Interface edits in a nanobody designed against the bacterial toxin RelE

The starting design is a 126-residue nanobody modelled against a largely helical surface of RelE, a bacterial addiction module toxin. All structures and binding changes described here are computed rather than measured.

Target sequence: MKRMQTVAETPTFARQVEKLLDEESKQELIEFLAENPLAGDEIPETGGVRKLRFAVPGRGKRGGARVIYYYLDDEIPLYALLIYPKNAKTDLTSDEKKAVRKLVRQLKEERKARK

Starting design: EVQLLESGGGLVQAGDSLRLSCAASGRTSSIYAMGWFRQAPGKEREFVAAIIVSTDDTYYADSVKGRFTISRDNAKNTVYLQMNSLKPEDTAIYYCAADTGTDVLILFDPEAWKYWGQGTQVTVSS

Folding the sequences together gives this model.
Amino acid sequence: MKRMQTVAETPTFARQVEKLLDEESKQELIEFLAENPLAGDEIPETGGVRKLRFAVPGRGKRGGARVIYYYLDDEIPLYALLIYPKNAKTDLTSDEKKAVRKLVRQLKEERKARK
Amino acid sequence: EVQLLESGGGLVQAGDSLRLSCAASGRTSSIYAMGWFRQAPGKEREFVAAIIVSTDDTYYADSVKGRFTISRDNAKNTVYLQMNSLKPEDTAIYYCAADTGTDVLILFDPEAWKYWGQGTQVTVSS
């Protein structure tokens, strides 16, 4: 049986994805992340946050979306953090990276406290 | 319920400074973050600055970084936006916002914030 990572959505991701993807495309994205938690490239200075380009074949969506997510290990969910159109921005701003680092720190602390 | 009341808007010339205030009242003990957004005519509301209440960590849009400063008065449940070196492009209605969710990522998305003030007009003439 292939390993399937649990995927959690932040409230921010949940709002953004409803605007960008139909239900079927969202399900395909969530399943892809669950099966391929390491597929995205690490974003420097974020404590392990990754970015991934996601294309939706045959759905009429233009281009793709950039998905920002955090995966540490199997003890906590993979967190889908942000999603936006591929040409809306290339990189997170310095203050967006600052916010993402804070979240990652909280997740690591929560995981550590559970041991 | 949280209510937010902005003040301090006005008409100024390019290069001037202006300070906005936002007083929070009601169930303020649950507020995680307060911030400022702005909306120019014909444009969508955009993020300007935010502060995390428990830590005073601050976040800024790139367009205002170095010119604007968000701060908070711990005793008054009030946040301020000090706007220096104002440009005509800063002309907008400025909205105070507050939220109780602990998702730090909401800071940058105007649609994610739960409580909003009525807005205060800032006009910067050349």

Numbering is sequential along each chain, and residues belong to the binder unless labelled as the target's. In and around CDR2, Asp57 and Lys65 form salt bridges with target Lys102 and Asp95 respectively, while Tyr59 lies against target Asp95, Lys98 and Ala99. In CDR3, Asp103 hydrogen-bonds to target Thr12, Leu105 meets a hydrophobic patch, and Glu111 pairs with target Lys19. Each mutant is built on the working design, the best so far, and compared with it.

1. If we introduce Glu111Asp + Trp113Tyr, the prediction is tighter binding. The shorter acid keeps the salt bridge to target Lys19, and neither aromatic residue at CDR3 position 113 makes steady contact with the target. The contacts do not explain the gain, and neither edit can be credited alone. Both are carried forward.

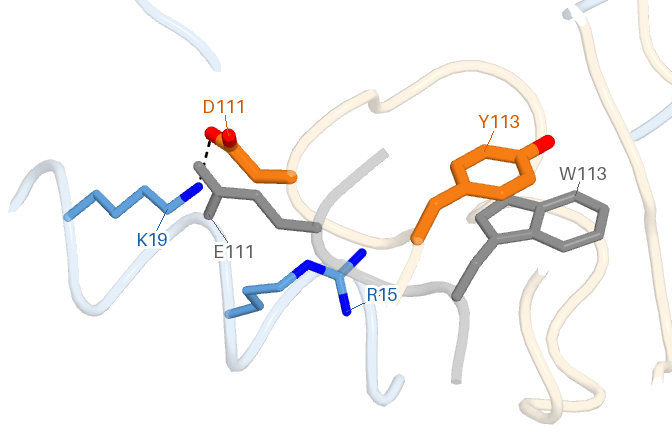
Glu111Asp + Trp113Tyr, with old side chains in gray, new ones in orange, and target Arg15 and Lys19 in blue. The close-ups each come from a single predicted structure, whose polar contacts are dashed; only those that persist from model to model count as bonds in the text.

2. Asp103His is expected to leave the binder holding the target far less tightly. Asp103 rests against target Pro11 and hydrogen-bonds to the backbone and side chain of target Thr12, whereas histidine only grazes target Leu103, Gln106 and Glu110. The binder shifts, and Leu105 loses contact with target Thr12. New contacts, including a hydrogen bond from Tyr32 to target Gln106, apparently do not compensate.

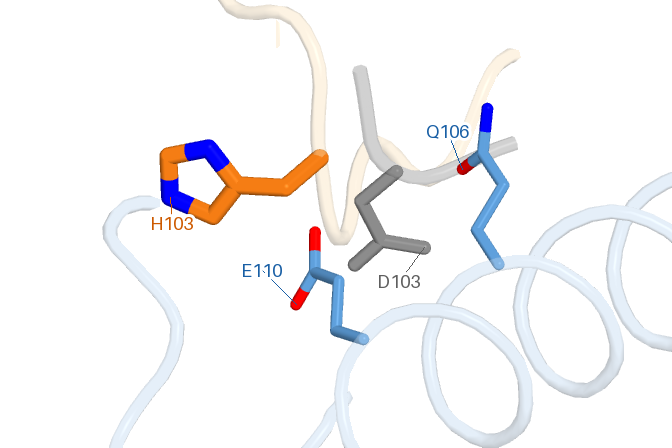
Asp103His near target Gln106 and Glu110, with the old binder laid onto the new pose.

3. Thr58Asp + Phe108His, compared with the working design, is predicted to reduce affinity sharply. Thr58 bonds to target Lys98 through its backbone, and Phe108 in CDR3 covers target Asp95, Glu96 and Ala99. The mutant cannot be placed reliably on the target. A smaller, more polar ring may cover this helix poorly, although either edit could be responsible.

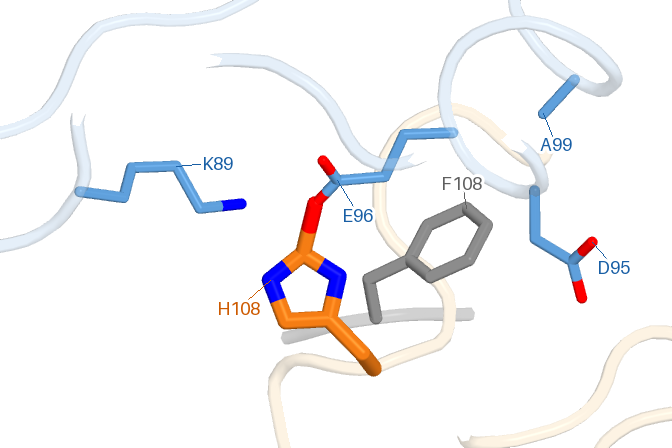
Phe108His with target Lys89, Asp95, Glu96 and Ala99.

4. In the model, the Asp103Arg mutant seems to bind far less strongly than the working design. No dependable binding arrangement emerges. Aspartate can accept hydrogen bonds from the backbone amide and hydroxyl of target Thr12, near the start of a helix. Long, positively charged arginine is probably unable to fill that role.

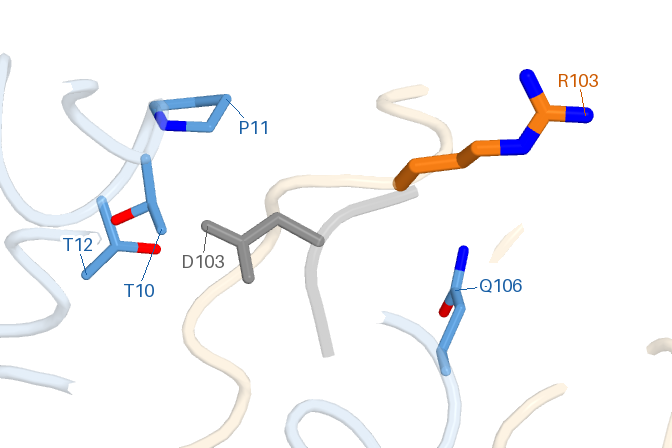
Asp103Arg laid onto the earlier pose, with target Thr10, Pro11, Thr12 and Gln106.

5. If we introduce Val104Gly + Leu105Ile, we see much looser predicted binding. In the working design, Val104 touches target Ala99, and Leu105 nestles among target Thr12, Leu81, Leu82 and Leu103. The mutant's placement is uncertain. Removing one side chain and moving the branch point of the next may spoil the hydrophobic fit of CDR3.

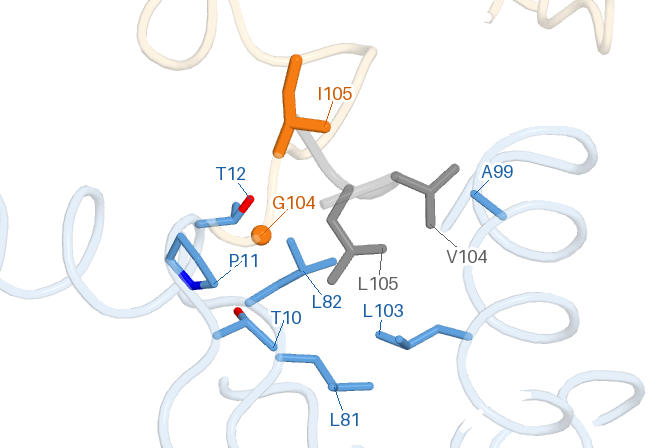
Val104Gly + Leu105Ile laid onto the earlier pose, with target Pro11, Thr12, Leu81, Leu82, Ala99 and Leu103.

6. Leu105Trp + Ala112Glu is expected to leave the binder attached much less tightly. Tryptophan touches target Thr12, Leu82 and Val100 but lacks leucine's contacts with target Leu81 and Leu103. Glu112 forms a salt bridge with target Arg15, which alanine scarcely reaches, while Asp103 loses its contact with target Pro11 and its bond to the target Thr12 backbone. The bulky ring may displace the loop at a cost that the new bridge cannot repay.

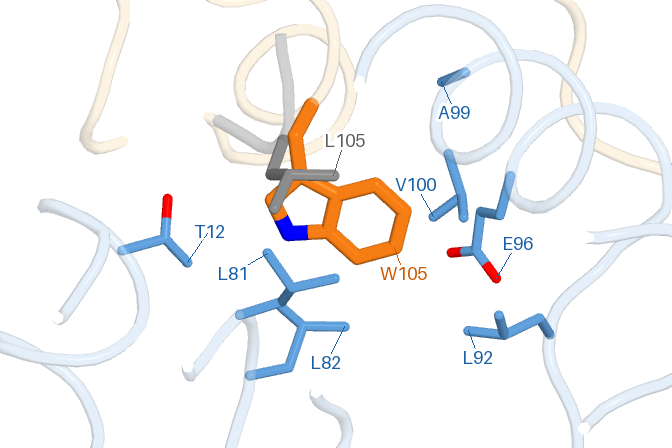
Leu105Trp with target Thr12, Leu81, Leu82, Leu92, Glu96, Ala99 and Val100.

7. Tyr59His + Asp109Asn is predicted to lower affinity greatly relative to the working design. Tyr59 spans target Asp95, Lys98 and Ala99, and Asp109 in CDR3 forms a salt bridge with target Arg15. The mutant has no well-defined position on the target. The smaller ring, the lost charge or both could account for the decline.

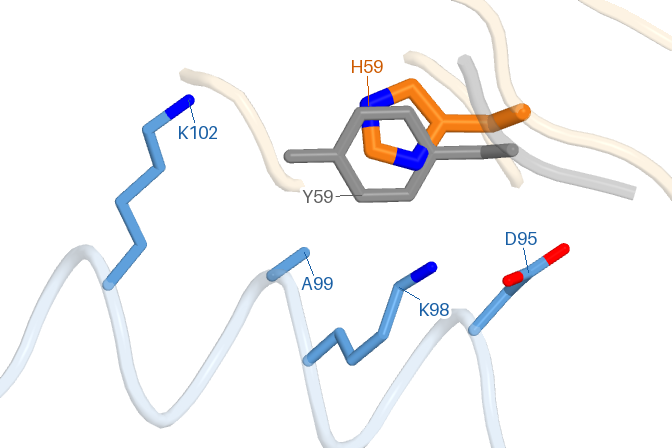
Tyr59His with target Asp95, Lys98, Ala99 and Lys102.

8. As modelled, the Asp103Ser + Leu105Asn mutant appears to bind much less strongly than the working design. Ser103 only brushes target Pro11, and Asn105 takes over the hydrogen bonds to target Thr12 in place of leucine's hydrophobic contacts. The binder moves, and although CDR2 finds new contacts, Asp57 loses its salt bridge to target Lys102. Bonding to target Thr12 thus seems insufficient by itself.

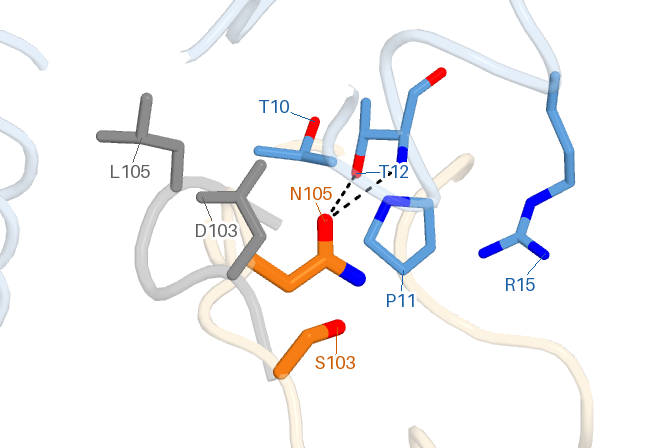
Asp103Ser + Leu105Asn near target Thr10, Pro11, Thr12 and Arg15, with the old binder laid onto the new pose.

9. If we introduce Asp56Gly, computed binding stays about the same. Neither residue at this CDR2 position has a lasting contact with the target, which probably explains the tolerance. The edit is not kept.

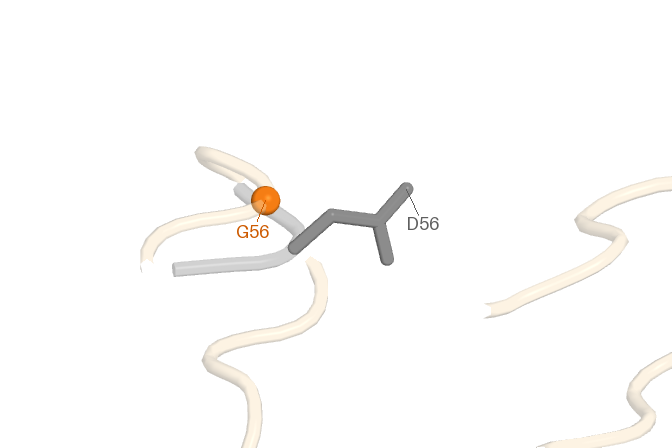
Asp56Gly, with no target residue close enough to draw.

10. Ile52Asn is expected to leave the binder gripping the target less tightly. Ile52 in CDR2 lightly touches target Lys102, and asparagine makes no steady contact. So marginal a contact explains little, though isoleucine may also support the loop's shape. The working design remains mutant 1.

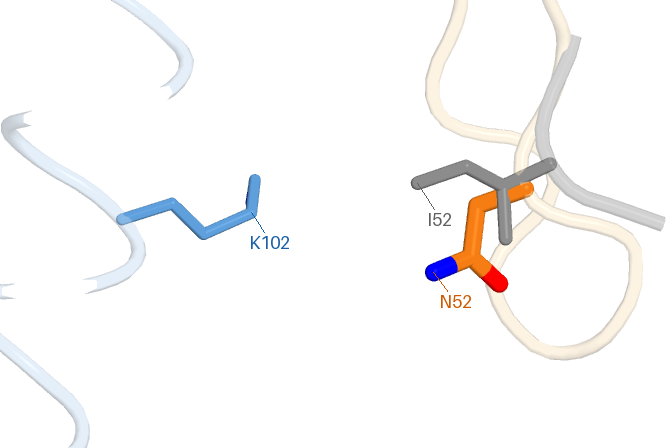
Ile52Asn with target Lys102.

11. Tyr59Leu + Asp111Trp, compared with the working design, is predicted to cut affinity severely. The edits remove the ring lying against target Asp95, Lys98 and Ala99 and the acid paired with target Lys19. Either loss could matter, but the mutant's position is too uncertain to assign new contacts.

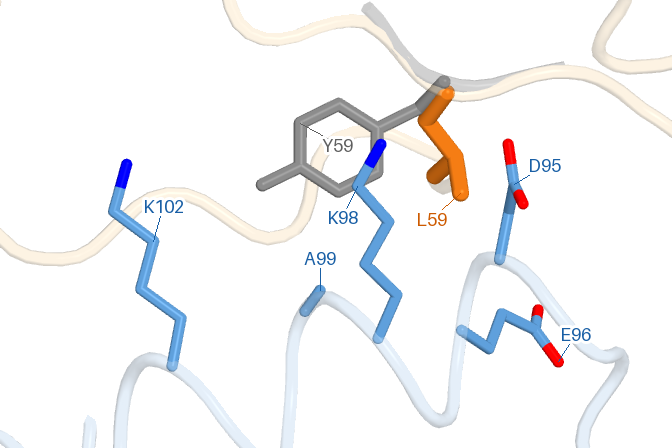
Tyr59Leu laid onto the earlier pose, with target Asp95, Glu96, Lys98, Ala99 and Lys102.

12. In the model, the Thr55Asp + Gly101Ile mutant seems to bind more strongly than the working design. Thr55 in CDR2 hardly reaches target Lys102, whereas aspartate forms a salt bridge with it. In CDR3, Ile101 rests on target Pro11, where glycine has no steady contact. Elsewhere, Ile52 settles against target Lys102, Asp57 gains a bridge to target Lys98, and Leu105 reaches target Ala99. Charge pairing and added nonpolar contact may both contribute, and both edits are carried forward.

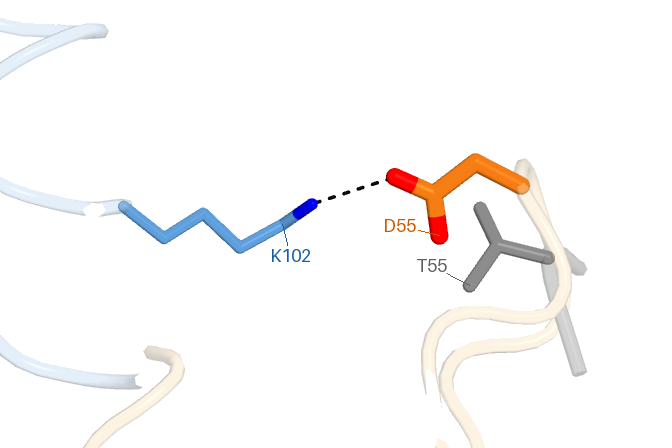
Thr55Asp with target Lys102.

13. If we introduce Ile106Gly, we see tighter predicted binding. This CDR3 residue hydrogen-bonds through its backbone to target Thr12 both before and after, so the contacts do not explain the gain. Glycine may relieve crowding or backbone strain in the loop. The edit joins the working design.

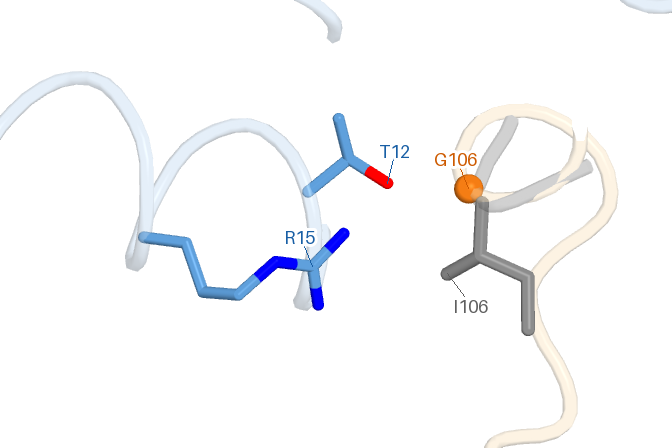
Ile106Gly with target Thr12 and Arg15.

14. Asp56Gly, made on this newer working design, is expected to leave binding about as tight. Position 56 again has no steady partner on the target. Val104 gains a contact with target Lys102 without evident benefit, and Asp56 is retained.

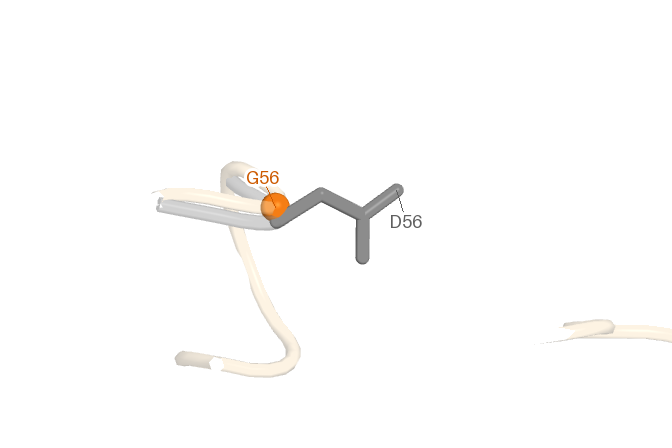
Asp56Gly, with no target residue within drawing distance.

15. Tyr59Glu + Asp103Thr is predicted to reduce affinity far below that of the working design. The model finds no trustworthy arrangement for the complex. Glutamate would put negative charge where the ring meets target Asp95, and threonine lacks the carboxylate that engages target Thr12. These possible costs cannot be separated.

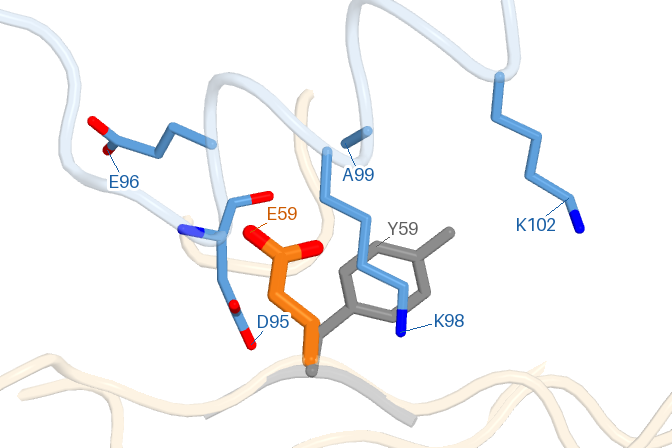
Tyr59Glu laid onto the earlier pose, with target Asp95, Glu96, Lys98, Ala99 and Lys102.

16. As modelled, the Ile31Thr + Thr102Asn mutant seems to bind about as strongly as the working design. Position 31 in CDR1 and position 102 in CDR3 lack persistent target contacts before and after, consistent with a neutral result. Neither edit is kept.

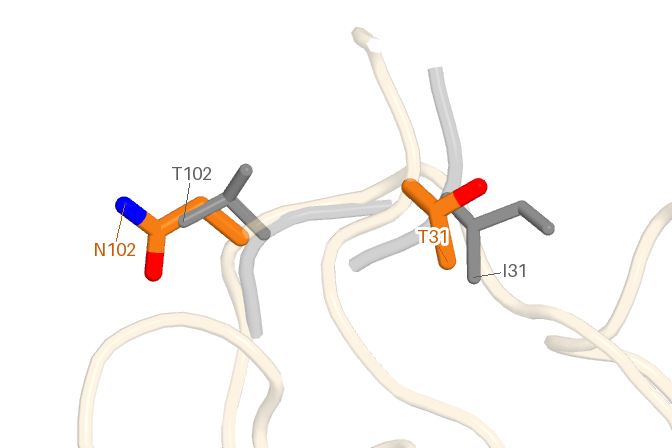
Ile31Thr + Thr102Asn, with no target residue near enough to show.

The best design overall is mutant 13, which carries Thr55Asp + Gly101Ile + Ile106Gly + Glu111Asp + Trp113Tyr. It is predicted to bind far better than the starting design, and its interface is modelled with confidence.

Final design: EVQLLESGGGLVQAGDSLRLSCAASGRTSSIYAMGWFRQAPGKEREFVAAIIVSDDDTYYADSVKGRFTISRDNAKNTVYLQMNSLKPEDTAIYYCAADTITDVLGLFDPDAYKYWGQGTQVTVSS

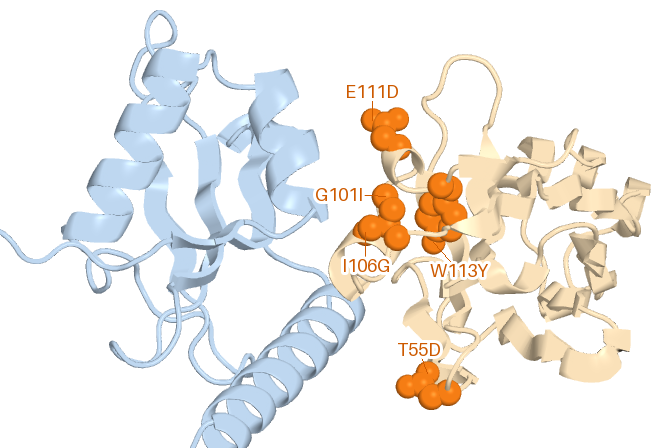
The final complex, with the target in pale blue, the binder in pale orange, and side chains that differ from the start as orange spheres.

Against RelE, the predictions favor a CDR3 with aspartate at 103, bonded to target Thr12, and leucine at 105, on the patch formed by target Leu81, Leu82, Val100 and Leu103. The evidence is clearest for Asp103, because Leu105 is only ever changed alongside another residue. The aromatic rings of Tyr59 and Phe108 on the target helix around Asp95 and Ala99 also appear important, again judging from paired edits. Isoleucine is preferred to asparagine at 52, and glycine to isoleucine at 106.

Around this core, the favored design sets acids against the target's basic residues: Asp55 and Asp57 at target Lys102, Asp57 also at target Lys98, Asp109 at target Arg15, and Asp111 at target Lys19. It also places nonpolar Ile101 on target Pro11, while positions 31, 56 and 102 tolerate the edits tried. The predictions argue against replacing Asp103 and, less directly, against making position 105 bulky or polar or giving up Tyr59 or Phe108. An extra salt bridge at the edge does not appear to make up for a disturbed core.